# Reading the interface between a minibinder and CesT

The target is the Tir chaperone protein (CesT) from an unclassified Variovorax. Its site combines helices, loops and a piece of strand, with acidic side chains lying among aromatic and aliphatic ones. Our 65-residue minibinder meets it with helices 1 and 3.

Target sequence: MNQEHFKEICEATAFALGHEPLLDDGRYSFSIDNVEVVLAFDATHDPDSIACYIDLGVVSPDDKARVCEQLLELNLKEHSAYGGGYAFDIGMSRAIFCTHLLDADVLDGEYIADALRTHVENTEAARRMVADPLDCEASPLEEGGDLFMAAMA

Starting binder: MKKRLKKIFEKIAEKYSDMDPEDKEFLKNLYEDILKEEGLSDADAVLKFLYLFHRFKERKKEEKR

Co-folded model of the target and the binder:
Amino acid sequence: MNQEHFKEICEATAFALGHEPLLDDGRYSFSIDNVEVVLAFDATHDPDSIACYIDLGVVSPDDKARVCEQLLELNLKEHSAYGGGYAFDIGMSRAIFCTHLLDADVLDGEYIADALRTHVENTEAARRMVADPLDCEASPLEEGGDLFMAAMA
Amino acid sequence: MKKRLKKIFEKIAEKYSDMDPEDKEFLKNLYEDILKEEGLSDADAVLKFLYLFHRFKERKKEEKR
Repeated sequence: MNQEHFKEICEATAFALGHEPLLDDGRYSFSIDNVEVVLAFDATHDPDSIACYIDLGVVSPDDKARVCEQLLELNLKEHSAYGGGYAFDIGMSRAIFCTHLLDADVLDGEYIADALRTHVENTEAARRMVADPLDCEASPLEEGGDLFMAAMA
Repeated sequence: MKKRLKKIFEKIAEKYSDMDPEDKEFLKNLYEDILKEEGLSDADAVLKFLYLFHRFKERKKEEKR
């Protein structure tokens, strides 16, 4: 896959989302349910995949240790679906979910749009934790199973 | 009704048509196993398929070192 194919894929993805992508320095960004998603491509080092970054929000200095500790716990317990991982961007003070769209040259824009929506949905609990790390994160399936996250909030 | 999974499997099978017969059998079995798995959306099924095949390809590269 090359840079022109990456551009075509991102434009097709934007069309499937009903969205015009913002191109900045070879990266395409999208807004899905008010969540910023960035796609990036490095033809030299990783010509077969598209890097995908899902924004989780700004982390205040007061919450940094707690948030980063909880992001590490998510990486340990959830294995991050399909090879992704939770991370902290020191320069921007933002939590992010990092993953890849593998074998990207066989993918189309409608699939990628659905994959991005899936990642946004699957990271919602983490995004809520970043926004309010003192509140217990509760989900119907995790209220009794993830006592660490619930107890700490 | 995982029709995107079927389409992606067909494209992957063509892309890697030079694989050994044993590795092609792994790819086919992986596809069939995911197709049978209940509770997966079409998007999740494709993500899982591509990830597990990636892990397989990486393991094969390490075996040839």

Binder helix 1 lies along the target's D103, D105, V106 and D108, with its R4 reaching the target's Y111 and D114. Helix 3 covers a surface that includes the target's Y82, L102, Y111 and D114.

Every structure and outcome here is computed, and none has been confirmed by experiment. Each variant is made from the running best, initially the starting binder, and compared with it. Substitutions always refer to the binder.

## The loop before helix 3 and the contacts of both helices

E38 sits in a binder loop and has no steady contact with the target. Might you tell me whether E38→P makes a weaker binder?

Prediction: Not weaker, just about equivalent, so the running best stays. Proline makes no steady contact either, and the loop seems to tolerate its rigid ring.

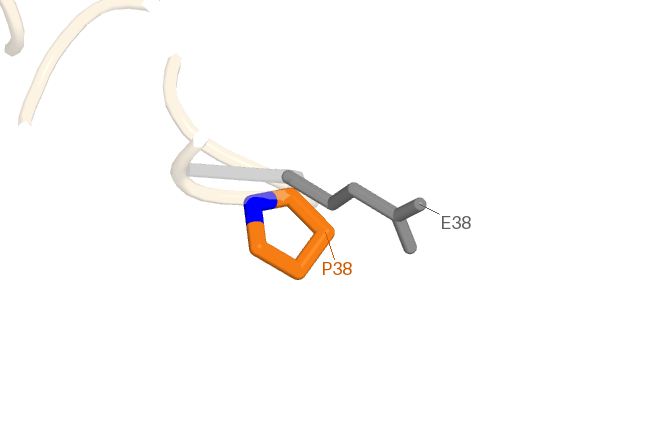
E38→P, with the old side chain gray and the new one orange; target residues, blue in close-ups, are too distant to be drawn here. Throughout, dashed lines are the polar contacts of just the one model drawn; a bond that most other predictions lack is treated as absent in the text.

In helix 1, Y16 rests against the target's D103 and hydrogen-bonds to it, while A43 in helix 3 touches the target's D114. Does Y16→P + A43→M confer improved recognition?

Prediction: No, recognition worsens greatly. M43 adds contacts with the target's A115 and T118, but P16 lets go of D103, and the binder's K7 and K15 each lose a salt bridge. Proline may distort helix 1, although the two substitutions cannot be judged separately.

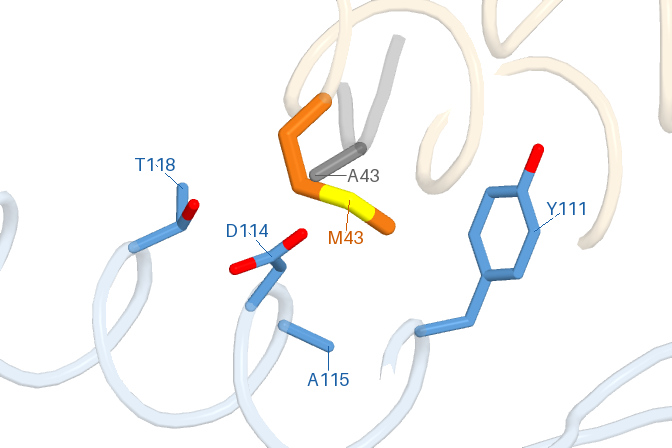
A43→M beside the target's Y111, D114, A115 and T118.

Back in the loop, L40 only grazes the target's Y82. In which direction does L40→M push binding?

Prediction: Nowhere much, and leucine stays. Methionine grazes Y82 too, so one hydrophobic side chain appears to serve as well as the other at this margin.

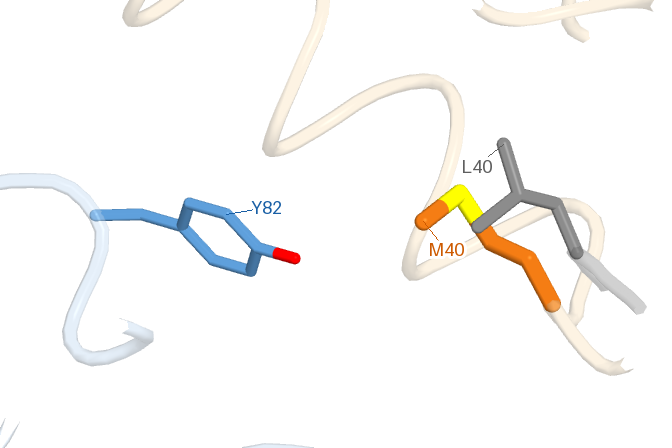
L40→M near the target's Y82.

K15, in helix 1, forms salt bridges with the target's D103 and D105. Would you say K15→E weakens binding?

Prediction: Yes, by a lot. The variant cannot be placed on the target with confidence, so its contacts are unknown. The likely cause is charge reversal, which would set a carboxylate against two aspartates.

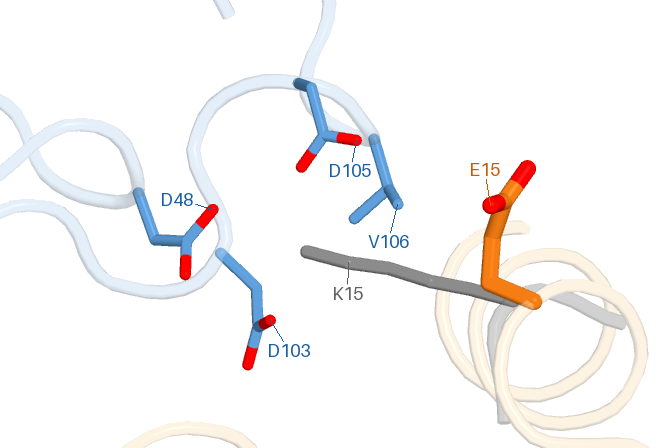
K15→E, laid onto the earlier design's pose, with the target's D48, D103, D105 and V106.

K11 in helix 1 leans on the target's V106, and K48 in helix 3 on its Y82. Does K11→M + K48→I improve recognition?

Prediction: No, it worsens. Both new side chains keep the same partners, so the contacts do not explain the decline.

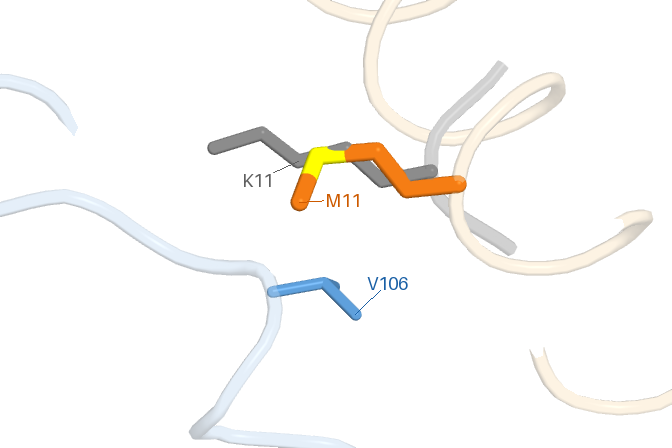
K11→M beside the target's V106.

## Around the target's L102 and D103

In helix 3, L50 sits against the target's L102, and F53 brushes its D103. Which way does L50→Q + F53→Y move binding?

Prediction: Steeply downward, and no reliable arrangement of the complex emerges. A polar glutamine facing leucine is a plausible cause, but the tyrosine may share the blame.

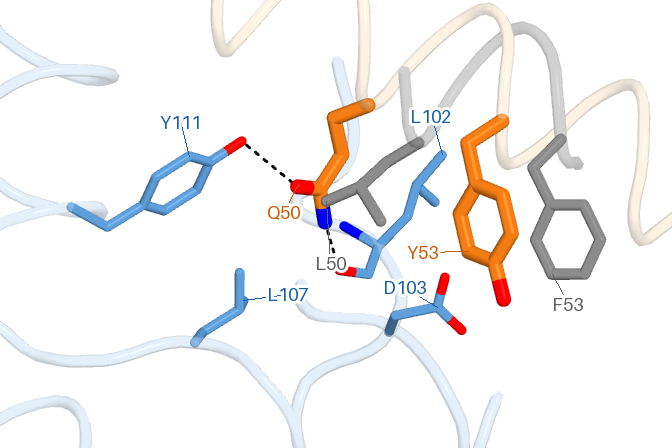
L50→Q + F53→Y with the target's L102, D103, L107 and Y111.

One turn from the binder's L50 and its contact with the target's L102, L47 touches the target's Y82 and H119. I wonder, does L47→V + L50→F make a weaker binder?

Prediction: Yes, a weaker one. The binder shifts, bringing V47 against the target's Y111 and F50 against its V106, L107 and Y111. The salt bridges of helix 1 rearrange, and the binder's K48 leaves Y82. Both replacements are hydrophobic, which suggests that shape matters here too.

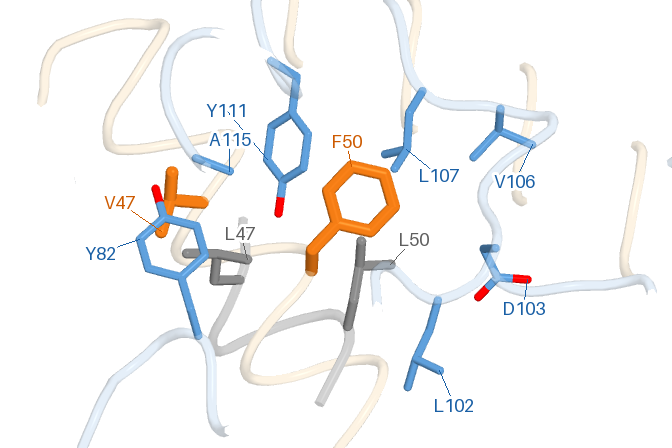
L47→V + L50→F among target residues including Y82, L102, V106, L107 and Y111.

Farther along helix 3, H54 also lies against the target's L102. Does H54→F confer better recognition?

Prediction: No, recognition is essentially unaffected, and histidine stays. Phenylalanine keeps the contact, so either flat ring seems able to cover this leucine.

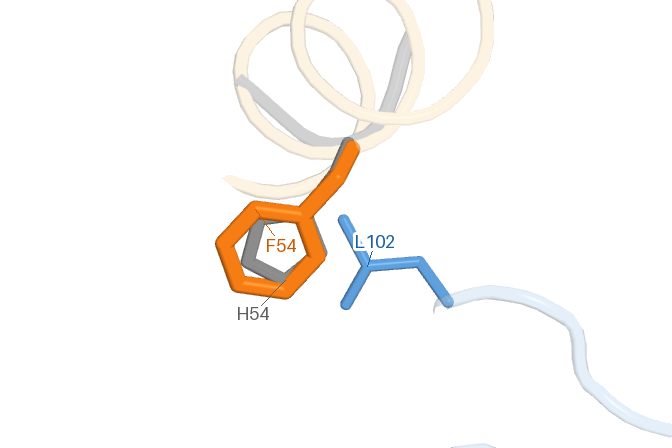
H54→F beside the target's L102.

Recall that A43 touches the target's D114, and H54 its L102. In which direction does A43→W + H54→Y push binding?

Prediction: Far downward. Y54 keeps its partner and W43 spreads over the target's Y111, D114, A115 and T118, but the binder's V46 loses Y111 and its K7 loses a salt bridge. Tryptophan may be too bulky, though tyrosine's hydroxyl cannot be ruled out.

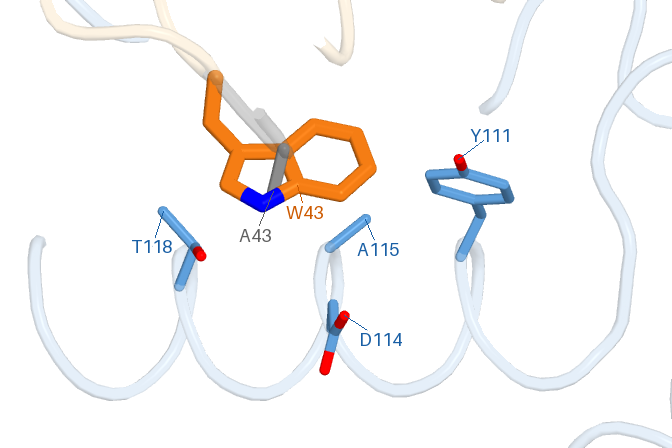
A43→W with the target's Y111, D114, A115 and T118.

Return to Y16, which both presses on the target's D103 and hydrogen-bonds to it. Could you tell me whether Y16→N alone weakens binding?

Prediction: Yes, it does. N16 has no steady target contact. Asparagine can form hydrogen bonds, but like proline it probably lacks the reach to replace tyrosine.

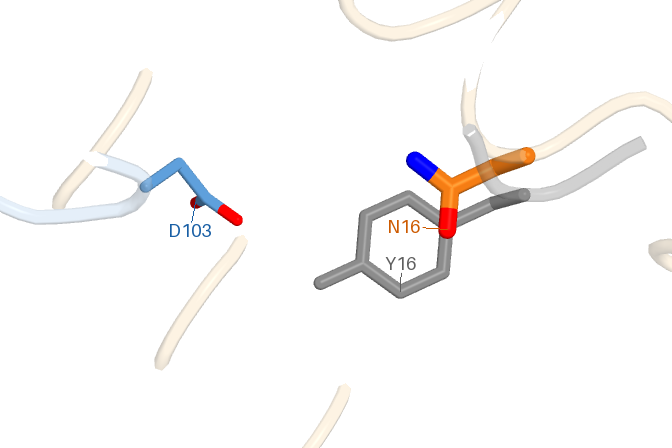
Y16→N near the target's D103.

## The target's Y82 loop

Y51, in helix 3, nestles against the target's Y82, G83 and L102. Does Y51→S improve recognition?

Prediction: No, recognition worsens. Serine still touches Y82 and gains a hydrogen bond to the backbone of the target's A81, but it gives up G83 and L102. The new bond apparently cannot repay the loss of a broad ring.

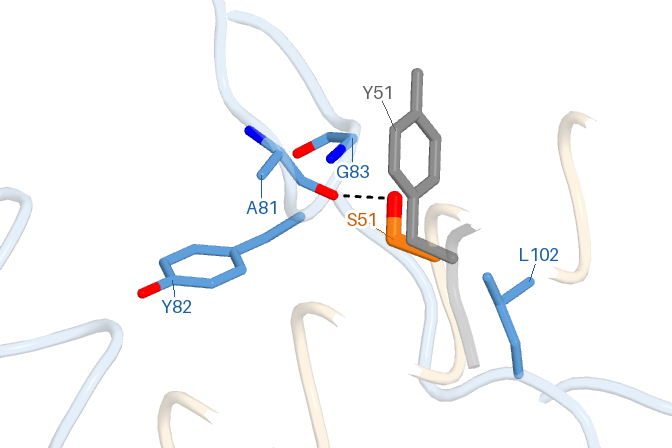
Y51→S with the target's A81, Y82, G83 and L102.

Also in helix 3, D44 skims the target's Y82, T118 and N122, while F56 has no steady partner on the target. Do you suppose D44→K + F56→Y makes a weaker binder?

Prediction: Not weaker; stronger, in fact, and this variant becomes the running best. K44 settles against Y82 and T118, and the binder's Y51 gains the target's A81. Y56 makes no steady contact, so lysine's longer reach and positive charge on an acidic target offer the likelier explanation, though neither substitution is tested alone.

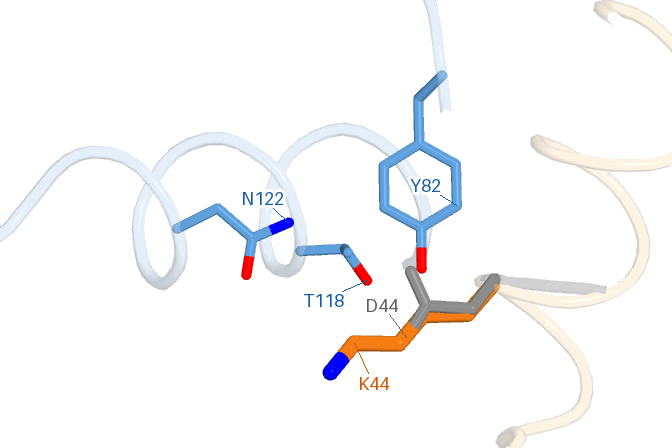
D44→K with the target's Y82, T118 and N122.

K44 now lies against the target's Y82 and T118. Which way does K44→L send binding?

Prediction: Downward, so lysine stays. Leucine keeps both partners, but the binder's L47 loses a contact it had with T118. Lysine seems to supply something beyond hydrophobic surface, perhaps its charge or flexibility.

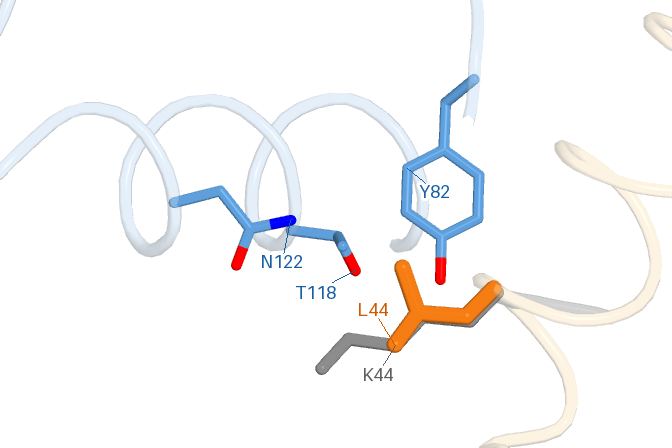
K44→L with the target's Y82, T118 and N122.

A43 still touches the target's D114, and Y51 now covers its A81, Y82, G83 and L102. Does A43→N + Y51→D confer improved recognition?

Prediction: No, recognition is far worse. N43 keeps D114, whereas D51 retains only Y82. Losing the ring probably hurts, as it does with serine, and the added negative charge or the asparagine may deepen the loss.

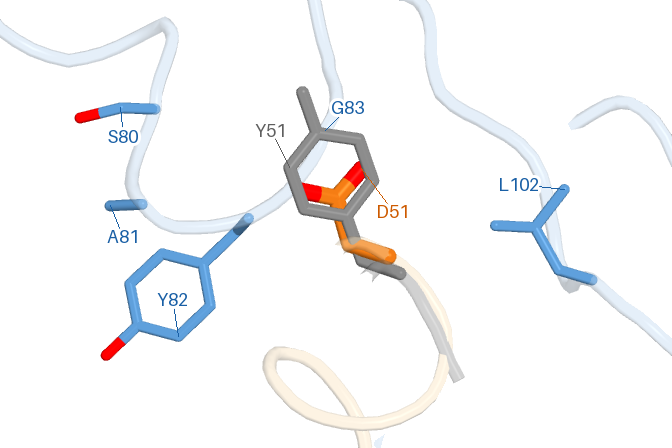
Y51→D with the target's S80, A81, Y82, G83 and L102.

## The target's Y111 helix and the loops of the site

K7, in helix 1, forms a salt bridge with the target's D108. Might K7→N make a weaker binder?

Prediction: Not weaker, just about the same, and the running best is unchanged. Asparagine has no steady target contact, so this particular salt bridge appears dispensable.

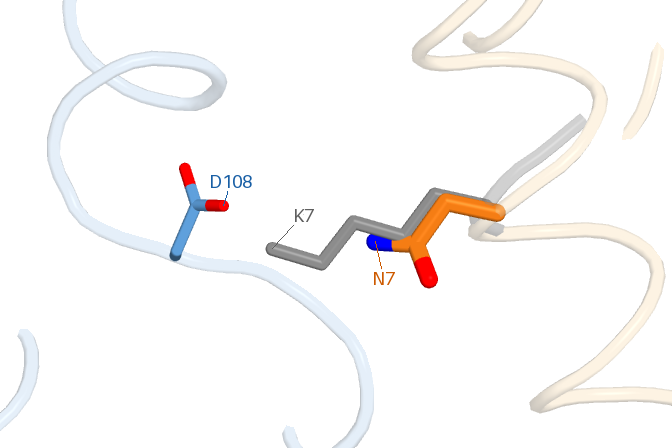
K7→N near the target's D108.

The methyl group of A43 has just the target's D114 for a partner. In which direction does A43→V push binding?

Prediction: Upward, and valine joins K44 and Y56 in the running best. V43 touches the target's Y111 and A115 as well as D114. Its two extra carbons probably fill a small space against the target helix without crowding neighbouring contacts.

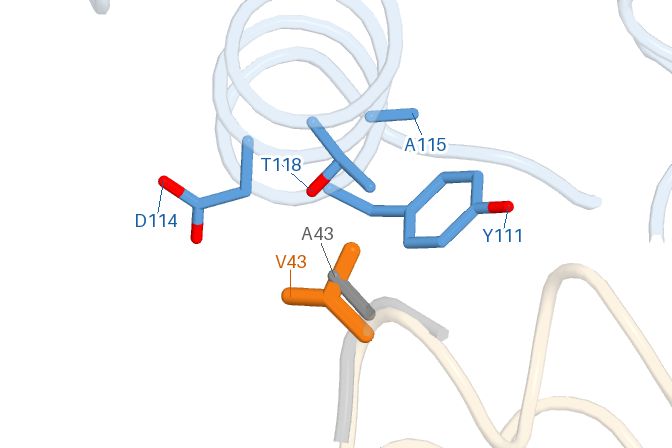
A43→V with the target's Y111, D114, A115 and T118.

One turn along helix 3, V46 rests on the target's Y111. Would you expect V46→G to weaken binding?

Prediction: No, it is roughly equivalent, and valine stays. Glycine hardly reaches Y111, but the binder's I8 picks up the target's L107 and Y111, and the backbone of V43 hydrogen-bonds to Y111. These gains may offset the missing side chain.

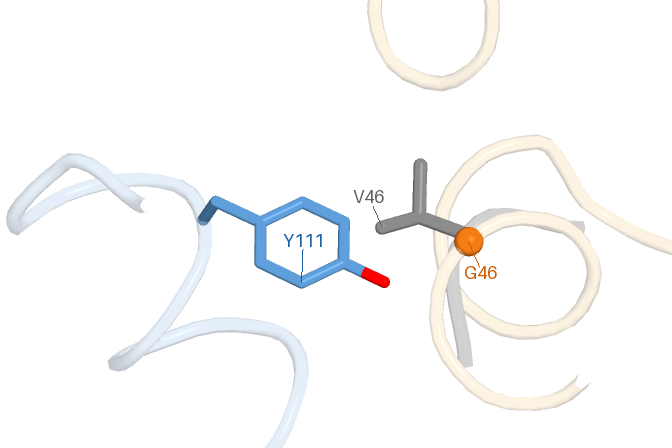
V46→G beside the target's Y111.

V43 fits against the target's Y111, D114 and A115, while F53 has only a glancing contact with its D103. Does V43→F + F53→A improve recognition?

Prediction: No, it worsens sharply. F43 trades D114 for the target's T118, and A53 has no steady contact. The binder's K44 loses both partners, and its K7 loses the salt bridge. Crowding at position 43 would fit the methionine and tryptophan variants too, but all three carry a second substitution, and removing F53 could disturb the binder's own fold.

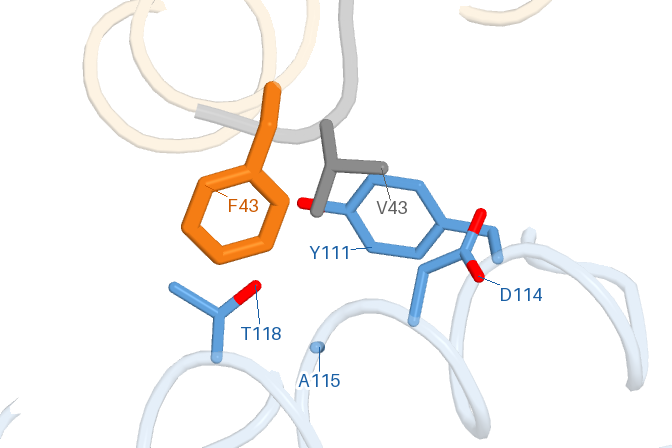
V43→F with the target's Y111, D114, A115 and T118.

In the running best, K15 forms salt bridges with the target's D48, D103 and D105, and Y51 covers its A81, Y82, G83 and L102. Where does K15→E + Y51→F take binding?

Prediction: A long way down. F51 keeps all of tyrosine's partners, while E15 puts a negative charge close to D105 and the binder's Y16 no longer lies against D103. Repulsion is the likely cause, since K15→E is also very damaging alone.

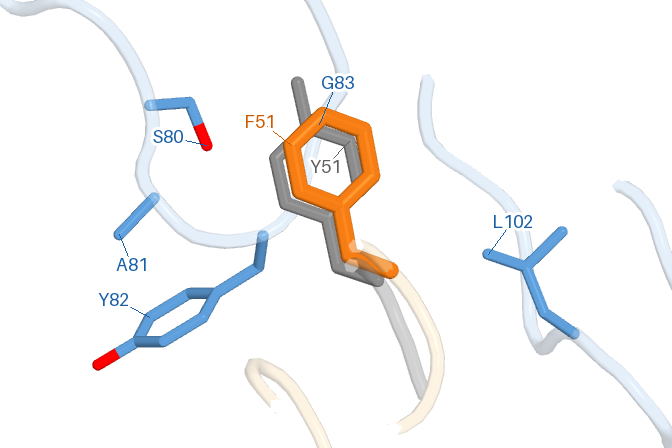
Y51→F with the target's S80, A81, Y82, G83 and L102.

## The whole interface

The overall best carries A43→V + D44→K + F56→Y. It is predicted to bind far better than the starting design, and its interface is modelled with confidence.

Final binder: MKKRLKKIFEKIAEKYSDMDPEDKEFLKNLYEDILKEEGLSDVKAVLKFLYLFHRYKERKKEEKR

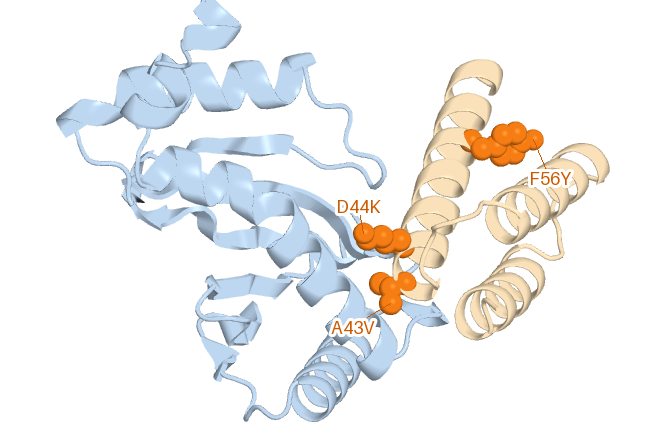
The final complex, with the target pale blue, the binder pale orange and the side chains that differ from the start as orange spheres.

So what does this target want from a binder? On helix 1, the predictions favor a positive side chain at position 15, facing the target's D48, D103 and D105, and a tyrosine at 16 that reaches D103. On helix 3, they favor a compact hydrophobic valine at 43 against the target's Y111 and A115, lysine at 44 against its Y82 and T118, and an aromatic ring at 51 spanning its Y82 loop and L102. Leucines at binder positions 47 and 50 look worth keeping, although that evidence comes from paired substitutions.

Binder positions 7, 38, 40, 46 and 54 each tolerate the single substitution tried there. The predictions argue against a negative charge at 15 and short side chains at 16 or 51, and, less certainly, against bulk at 43, a polar residue at 50, or making both 11 and 48 hydrophobic.